Editing a nanobody against a DUF4352 domain-containing protein

The surface covered by this nanobody was a patch of beta strands and neighbouring loops on a DUF4352 domain-containing protein from Alphaproteobacteria. It mixed acidic, basic and hydrophobic side chains. All structures and outcomes here came from a prediction model, not from measurement, and real binding may differ.

The target sequence was: MLRASAIVLALLLPTTAFAEERTVTIKGGQVSTEVGLTVQVKSIKLGEDATTVRLLASFDSQATNFINMNDEQNAYLAWGDAPEQRLHMRMIGENKWMRVANGQTMEGDLVFPGAVPDDTEKLTLVFNPGQDGDDTNAPGVTVPLDIKP

The starting nanobody was: QVQLQESGGGLVQAGGSLRLSCAASGRTDSITYYGWYRQAPGKEREFVATIASDGDTNYADSVKGRFTISRDNAKNTVYLQMNSLKPEDTAVYYCAAWVFSSGGWRPVDKRADYWGQGTQVTVSS

This is the structural model for those sequences.
């Protein structure tokens, strides 16, 4: 007298770990340069595929009529000093040099493909690396950002 | 590609309150800002309030402290809570939306890309 043993196949369903996007409102996040450029980071969206920075910039100067914040298309977001600790900004489809005219306030959502490491507490946003803040074409800007929850 | 429809307008006594709603449909995921504008008879359309996708708000000086803009992303709806209403608040109120080009860099005062048809608010003495 044999009962057929039911073989229970336990399906190991993959647990999909959703990378949780997190938006950090930035307090402070404002820098003014000598040439008259003021940059303010409003928020950062920390995603698995991309990091997005919402930013305002205004220009008020006696030295020139406009500047370019992305003159060499070399802006980056960094969590350290090494080149591999940077995310480089995606090309901008409209106003790709990020021009700011005298008396103008500009805005954008800037996309940096990639993810910042989960345990990161501080970032640095850099425009025109290697340039001085009084440059009348492409002023250098470094914005320290605190992204701790 | 985006449609905006206002509701909640009407007649209200001075000192009263009213809440306007604006339902968005279509490609709402591209909207960066919602806003409210108003136009009184014989006057230019004027800015009232904006709200960004991250919840950041901005108000005209004439309405600060009395009006509150808010959004419900799950319902694709933006609201204007209007308190302490005055006869000079009488106007047609328009919902507005701005979309960015992907990765764009633009002036903050760019005209809205989409407009609703408007809802009348009348504040009587």
């Amino acid at each position: 007298m044999l009962r057929a043993s039911a073989i229970v196949l336990a399906l190991l369903l993959p647990t999909t770990a959703f990378a949780e996007e997190r938006t950090v409102t930035i307090k402070g996040g404002q820098v003014s340069t000598e040439v008259g450029l003021t940059v303010q980071v409003k928020s950062i969206k920390l995603g698995e595929d991309a990091t997005t920075v919402r930013l305002l910039a205004s220009f008020d100067s006696q030295a020139t009529n406009f500047i370019n914040m992305n003159d060499e298309q070399n802006a980056y977001l960094a969590w350290g000093d090494a080149p591999e600790q940077r995310l480089h900004m995606r090309m901008i489809g409209e106003n790709k040099w990020m021009r700011v005219a005298n008396g103008q306030t500009m805005e954008g959502d800037l996309v940096f493909p990639g993810a910042v490491p989960d345990d990161t507490e501080k970032l640095t946003l850099v425009f025109n690396p290697g340039q001085d803040g009084d440059d009348t074409n492409a002023p250098g800007v470094t914005v320290p950002l605190d992204i701790k929850p | 590609q985006v449609q905006l429809q206002e509701s909640g307008g009407g007649l209200v006594q001075a000192g009263g309150s009213l809440r306007l709603s604006c339902a968005a449909s279509g490609r709402t995921d591209s909207i960066t800002y919602y806003g409210w504008y108003r136009q009184a008879p014989g006057k230019e359309r004027e800015f009232v309030a904006t709200i960004a996708s991250d919840g950041d708000t901005n108000y005209a000086d004439s309405v600060k402290g009395r009006f509150t803009i808010s959004r419900d992303n799950a319902k694709n709806t933006v609201y204007l809570q209007m308190n302490s209403l005055k006869p000079e608040d009488t106007a047609v109120y328009y919902c507005a939306a701005w979309v960015f080009s992907s990765g764009g860099w633009r002036p903050v005062d760019k005209r809205a890309d989409y407009w609703g048809q408007g809802t009348q608010v009348t504040v009587s003495s």

Residues were numbered sequentially along each chain, not by an antibody scheme. Each trial altered the binding loops (CDR1, CDR2 or CDR3) of the working design, meaning the best design so far. At first this was the starting nanobody, which could not be placed confidently on the target.

Trial 1 changed aspartate 54 to threonine and aspartate 56 to tryptophan in CDR2, with phenylalanine 100 to arginine and proline 107 to tryptophan in CDR3. The predicted outcome was a loss of affinity. The edits removed two negative charges and added considerable bulk, but neither design had a reliable pose from which to read a cause. They were discarded.

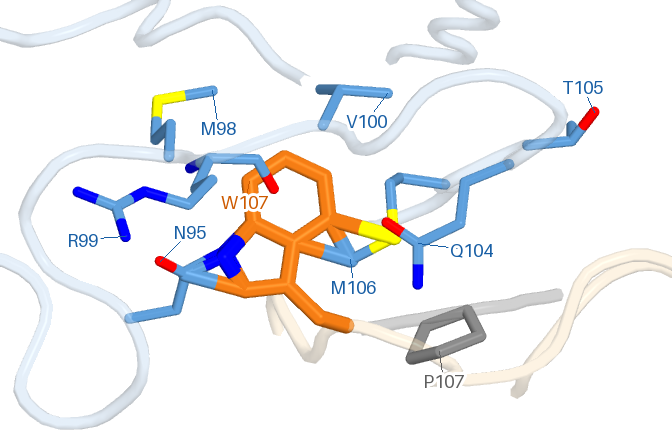
Proline 107 to tryptophan, with the old side chain gray, the new one orange and target residues, including Asn95, Met98 and Met106, blue. Dashes in these pictures mark polar contacts in a single prediction; the text counts only contacts that most of the models share.

Trial 2 changed tyrosine 33 to phenylalanine in CDR1, with serine 101 to tyrosine, tryptophan 105 to tyrosine and arginine 106 to proline in CDR3. With these in place, the target was predicted to be engaged less well than by the working design. Proline removes a backbone hydrogen bond donor, but the placement remained too uncertain to blame any one edit. None was kept.

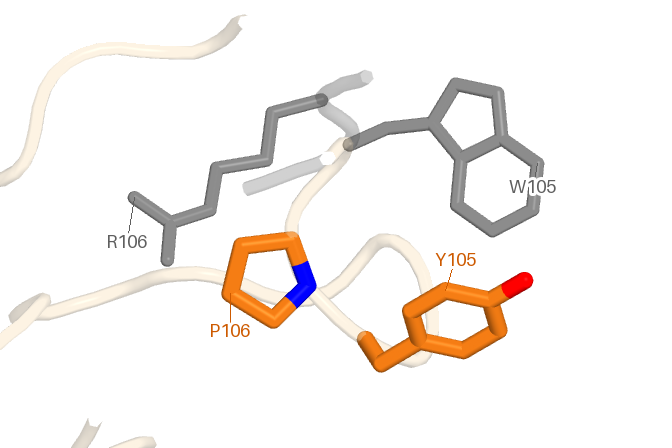
Tryptophan 105 to tyrosine and arginine 106 to proline, with the old binder laid onto the new pose.

Trial 3 changed serine 102 to arginine and glycine 104 to serine in CDR3. The computed verdict was that binding held about steady. A long, positive side chain and a less flexible backbone did not settle the nanobody on the target, and the working design stayed as it was.

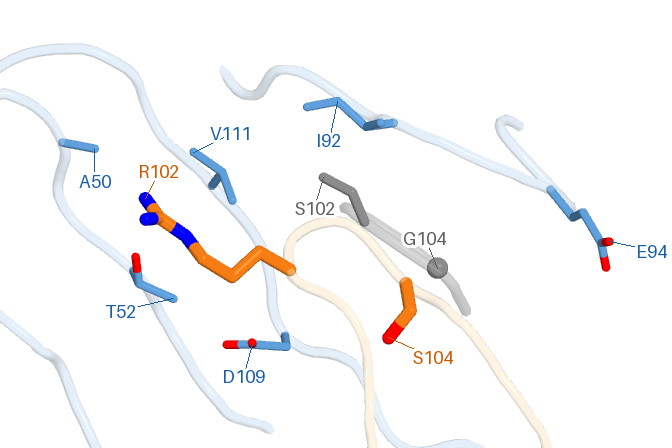
Serine 102 to arginine and glycine 104 to serine, near target Thr52, Glu94, Asp109 and Val111.

Trial 4 changed tyrosine 33 to glutamate, glycine 103 to glutamate, arginine 106 to isoleucine and proline 107 to arginine. By the model's reckoning, this variant was a weaker binder than the working design. Redistributing charge across CDR1 and CDR3 gave no dependable contacts, and the set was dropped.

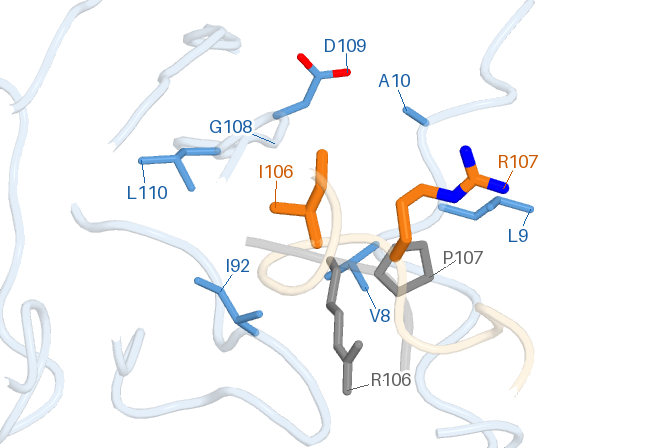
Arginine 106 to isoleucine and proline 107 to arginine, near target Ile92, Asp109 and Leu110, with the old binder superimposed.

In trial 5 the binder was altered by tyrosine 33 to isoleucine, glycine 104 to valine, arginine 106 to glutamate and proline 107 to glutamate. Its predicted grip loosened. CDR3 had become more acidic, but without a trustworthy pose the loss could not be traced to charge. The edits were set aside.

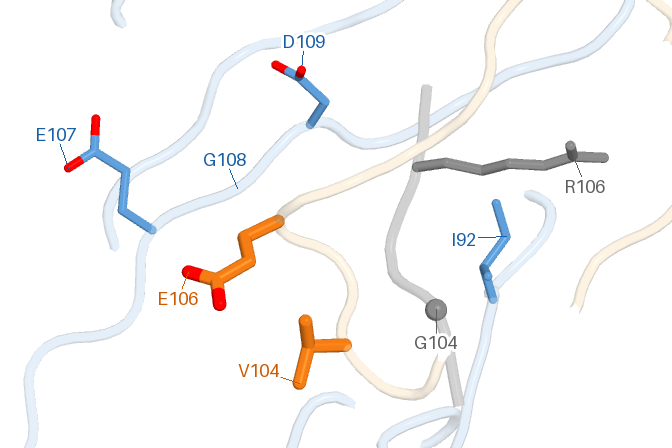
Glycine 104 to valine and arginine 106 to glutamate, near target Ile92, Glu107 and Asp109, with the old binder superimposed.

Trial 6 changed aspartate 54 to glutamine, phenylalanine 100 to arginine, glycine 104 to tryptophan and tryptophan 105 to tyrosine. As long as these were included, the binder was expected to underperform the working design. CDR2 lost a charge and the aromatic groups of CDR3 were rearranged, yet the binding position stayed unresolved. Nothing was carried forward.

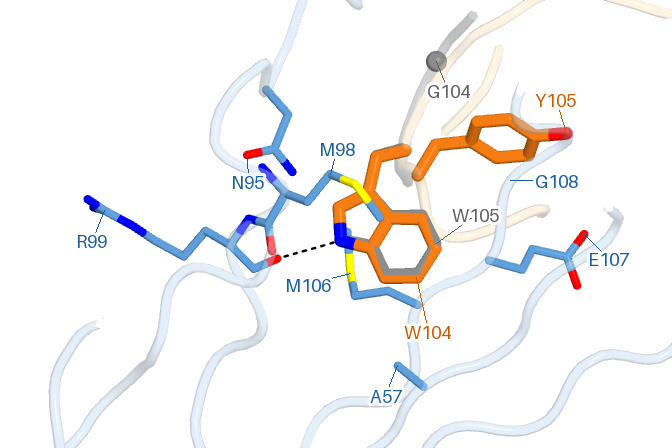
Glycine 104 to tryptophan and tryptophan 105 to tyrosine, near target Ala57, Asn95, Met98 and Met106.

Trial 7 changed serine 101 to arginine, glycine 103 to arginine, tryptophan 105 to leucine and arginine 106 to glycine. The prediction was a loss of affinity. CDR3 gained positive charge and lost its largest ring system, with no credible interface to show which mattered. The variant was dropped.

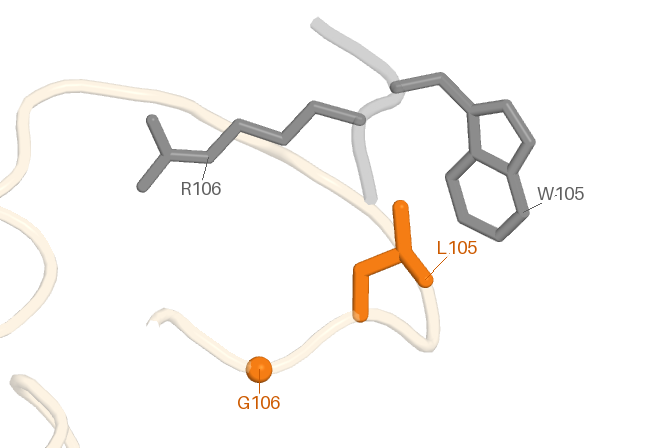
Tryptophan 105 to leucine and arginine 106 to glycine, with the old binder laid onto the new pose.

Trial 8 changed tyrosine 33 to histidine, serine 101 to lysine, tryptophan 105 to isoleucine and proline 107 to tyrosine. With these in place, modelled engagement was poorer than for the working design. The pose was again uncertain, and the edits were discarded. Each set replacing binder Trp105 had fared worse, although none isolated that edit.

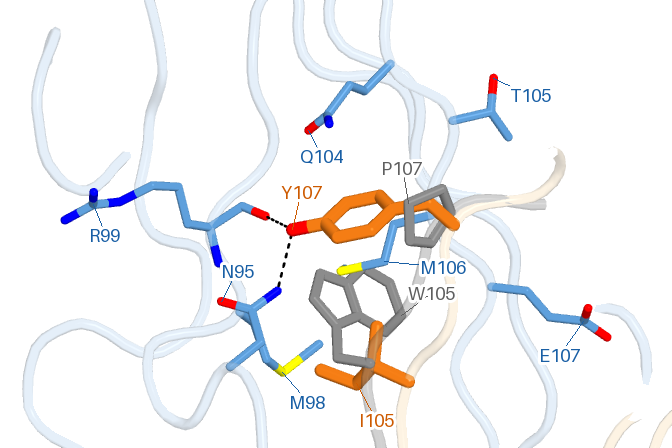
Tryptophan 105 to isoleucine and proline 107 to tyrosine, near target Asn95, Met98, Thr105 and Met106.

Trial 9 changed only alanine 112 to proline, late in CDR3. The verdict on predicted binding was little change. Proline restricts the backbone, but that alone produced no settled pose, so the starting nanobody remained the working design.

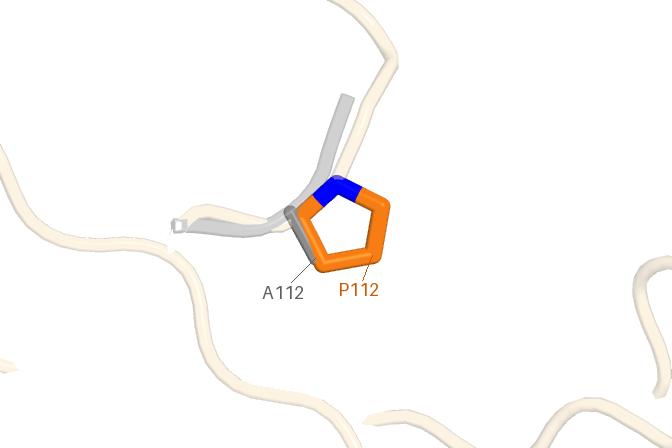
Alanine 112 to proline, with the old binder laid onto the new pose.

Trial 10 changed threonine 32 to lysine and tyrosine 33 to lysine in CDR1, with serine 102 to arginine and glycine 104 to serine. By the model's reckoning, this variant was a stronger binder than the working design, which it replaced.

Contacts could now be read. Binder Lys32 lay against target Glu107 and formed a salt bridge, a pairing of opposite charges, while Lys33 had no consistent partner. Binder Arg102 hydrogen bonded to target Thr52 and rested on Val111. Binder Ser104 sat against the target loop at Gly93 and Glu94, hydrogen bonding to the latter's backbone. Since the two CDR3 edits alone had changed little in trial 3, one or both CDR1 edits apparently made the difference, plausibly by complementing the target's negative charge.

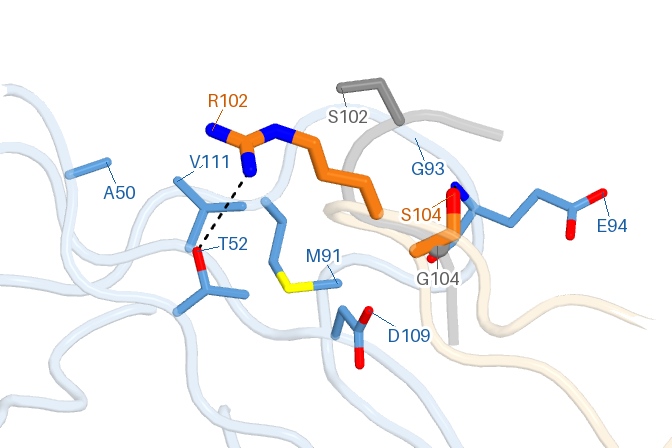
Serine 102 to arginine and glycine 104 to serine, near target Thr52, Gly93, Glu94 and Val111.

In trial 11 the binder was altered by valine 99 to aspartate and alanine 112 to proline, both in CDR3. Its predicted grip tightened, and both edits were kept. Binder Val99 had only grazed target Glu107, and neither new residue made a lasting contact, but the pose shifted.

Binder Lys33 took over the salt bridge to target Glu107 from Lys32. Binder Asp29 lost its salt bridge to target Lys45 and its backbone hydrogen bond to target Arg54. In exchange, binder Ala52 settled against that arginine, and binder Asp54 hydrogen bonded to target Ser43. The benefit therefore seemed indirect, perhaps arising from the shape of CDR3. Proline had made little difference in trial 9, but in another background, so neither edit could be credited alone.

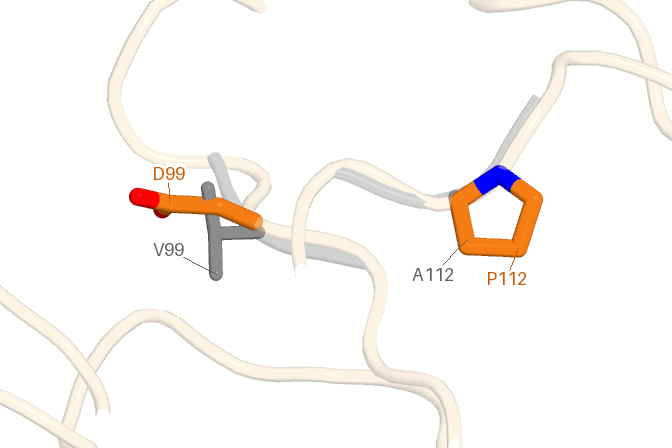
Valine 99 to aspartate and alanine 112 to proline, with the old binder laid onto the new pose.

Trial 12 changed arginine 102 to serine and serine 104 to glycine, restoring the original residues. As long as it carried these, the binder was expected to fall short of the working design. Binder Arg102 and Ser104 had made backbone-to-backbone hydrogen bonds with target Glu94 and Asp109, respectively, and Ser104 had also packed against Asp109 and bonded to its backbone through the side chain. The replacements merely brushed the target, and binder Phe100 lost its packing on Asp109. Glycine lacks serine's hydroxyl and may also have let the loop move too freely. Arg102 and Ser104 were retained.

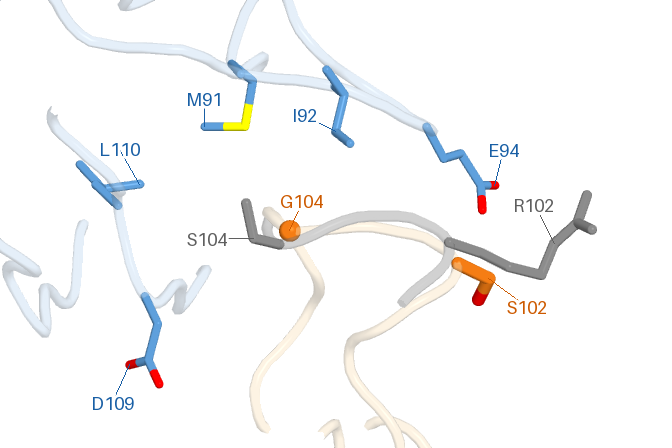
Arginine 102 to serine and serine 104 to glycine, near target Ile92, Glu94 and Asp109.

Trial 13 changed lysine 33 to arginine and aspartate 56 to tryptophan. The predicted outcome was a large loss of affinity. Binder Lys33 had paired with target Glu107, while binder Asp56 had formed salt bridges with target Lys42 and Arg54. The variant could no longer be placed reliably and was rejected. Arginine preserved a positive charge, whereas tryptophan put a bulky neutral group beside two basic residues, making it the likelier cause, though the edits were not separated.

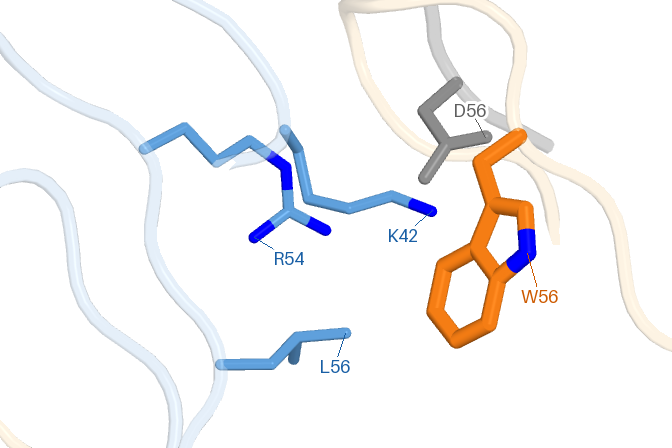
Aspartate 56 to tryptophan, near target Lys42, Arg54 and Leu56.

Trial 14 changed lysine 110 to alanine in CDR3. With this edit in place, the target was predicted to be engaged better, and the variant became the working design. Neither side chain touched the target consistently, but binder Lys33 gained packing against target Glu107 alongside its salt bridge. Removing a long, charged side chain may have helped the loops settle; direct contacts did not explain the gain.

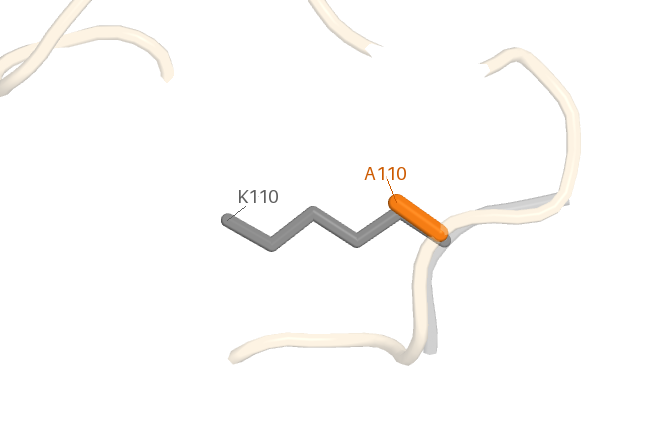
Lysine 110 to alanine, with no target residue close enough to be drawn.

Trial 15 changed phenylalanine 100 to arginine. The computed verdict was that binding worsened. The binder's ring had lain across target Glu107 and Asp109, whereas arginine only skimmed Asp109 and Val111. Binder Lys32 lost the packing and salt bridge it had by then formed with Asp109, and Lys33 lost its packing on Glu107. Although a positive charge might seem suited to this acidic strand, the flat ring probably served better by supporting the lysines' contacts. Phe100 stayed.

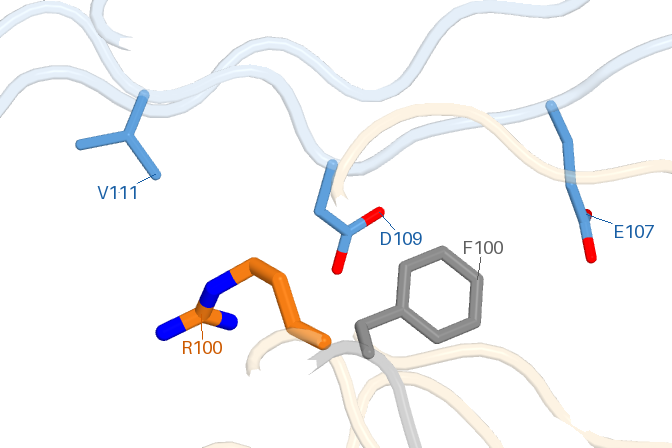
Phenylalanine 100 to arginine, near target Glu107, Asp109 and Val111.

Trial 16 changed proline 107 to threonine. By the model's reckoning, this variant was a far weaker binder than the working design. Both residues packed against target Met106, and the losses appeared elsewhere. Binder Arg102 lost its backbone bond to target Glu94, binder Ser104 its side-chain bond to the backbone of target Asp109, and binder Lys33 its packing on target Glu107. Proline's ring probably held CDR3 in a shape that aligned these contacts, and it was retained.

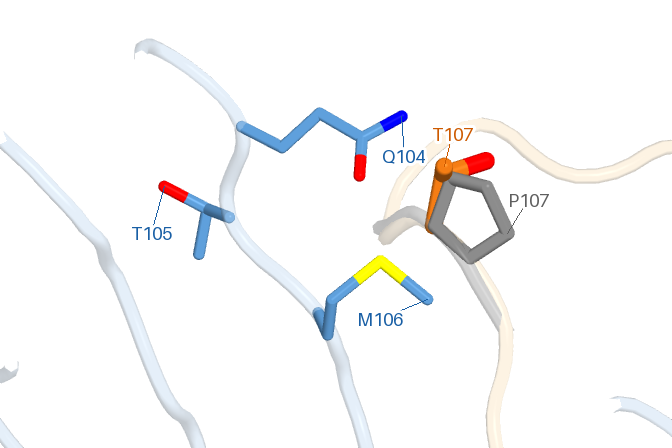
Proline 107 to threonine, near target Gln104, Thr105 and Met106.

In trial 17 the binder was altered by aspartate 56 to tryptophan, arginine 102 to tyrosine, glycine 103 to phenylalanine and serine 104 to arginine. Its predicted grip loosened greatly. The edits removed the charges that had paired binder Asp56 with target Lys42 and Arg54, and binder Arg102 with target Glu94. They also added bulk where binder Gly103 had skirted the target loop and Ser104 had bonded to the backbones of target Ile92 and Asp109. Lost charge pairing and crowding were both plausible causes, but no reliable pose remained to distinguish them. The set was discarded.

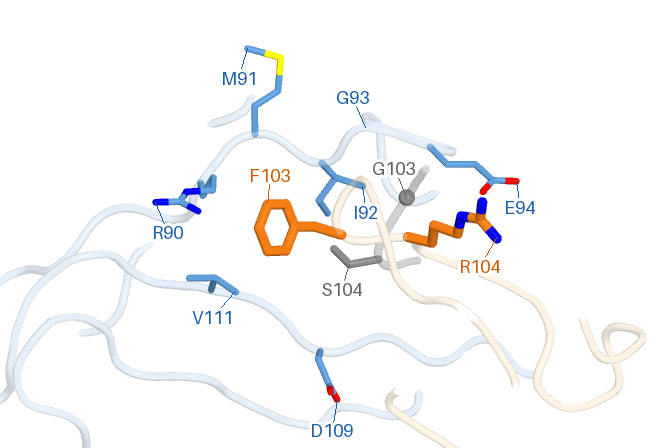
Glycine 103 to phenylalanine and serine 104 to arginine, near target Ile92, Gly93, Glu94 and Asp109.

Trial 18 changed lysine 32 to alanine, aspartate 56 to asparagine, serine 104 to isoleucine and arginine 106 to glutamine. As long as these were included, the binder was expected to fall far below the working design. Neutral residues could not reproduce the salt bridges of binder Lys32 and Asp56, and isoleucine lacked the hydroxyl of Ser104. Binder Arg106 had bonded to target Glu107 through the backbone, which glutamine could in principle preserve. With the pose now uncertain, blame could not be divided, and all four edits were dropped.

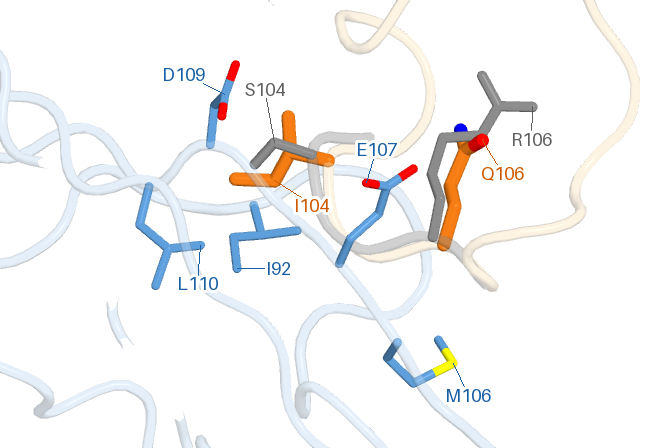
Serine 104 to isoleucine and arginine 106 to glutamine, near target Ile92, Glu107 and Asp109.

The best design overall came from trial 14, with a confidently modelled interface and far better predicted binding than the start. Its new residues were Lys32, Lys33, Asp99, Arg102, Ser104, Ala110 and Pro112.

Its sequence was: QVQLQESGGGLVQAGGSLRLSCAASGRTDSIKKYGWYRQAPGKEREFVATIASDGDTNYADSVKGRFTISRDNAKNTVYLQMNSLKPEDTAVYYCAAWDFSRGSWRPVDARPDYWGQGTQVTVSS

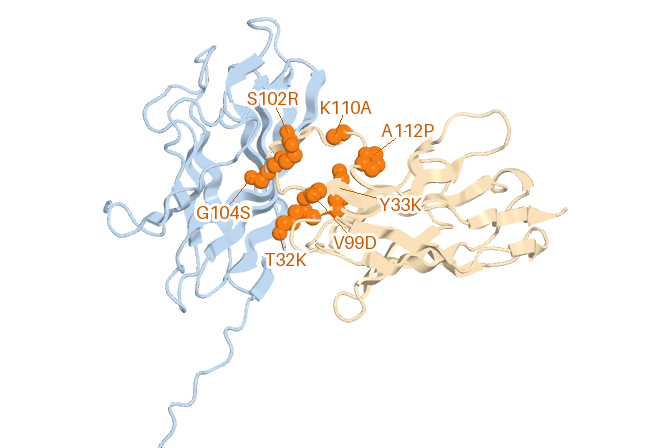
The whole final complex, with the target pale blue, the binder pale orange and the side chains that differ from the start as orange spheres.

The predictions favored a binder that matched the target's charges locally. In CDR1, Lys32 and Lys33 paired with target Asp109 and Glu107, and in CDR3, Arg102 paired with target Glu94. CDR2 supplied the opposite charge: its Asp54 engaged target Ser43 and Arg54, and its Asp56 bridged target Lys42 and Arg54, with the binder's small Ala52 packed alongside.

They also favored a CDR3 that combined packing with backbone hydrogen bonds. Binder Trp105 filled a largely hydrophobic site that included target Leu55, Ala57, Met69, Met98, Val100 and Met106, while binder Phe100 covered the acidic strand. The backbones of binder Ser104, Arg106 and Val108 paired with target Asp109, Glu107 and Thr105, an arrangement apparently suited to a small polar residue at binder position 104 and proline at 107. The clearest edits to avoid were phenylalanine 100 to arginine and proline 107 to threonine. Combined edits argued more tentatively against neutralizing binder Asp56, replacing Trp105 or crowding positions 103 and 104 with large side chains.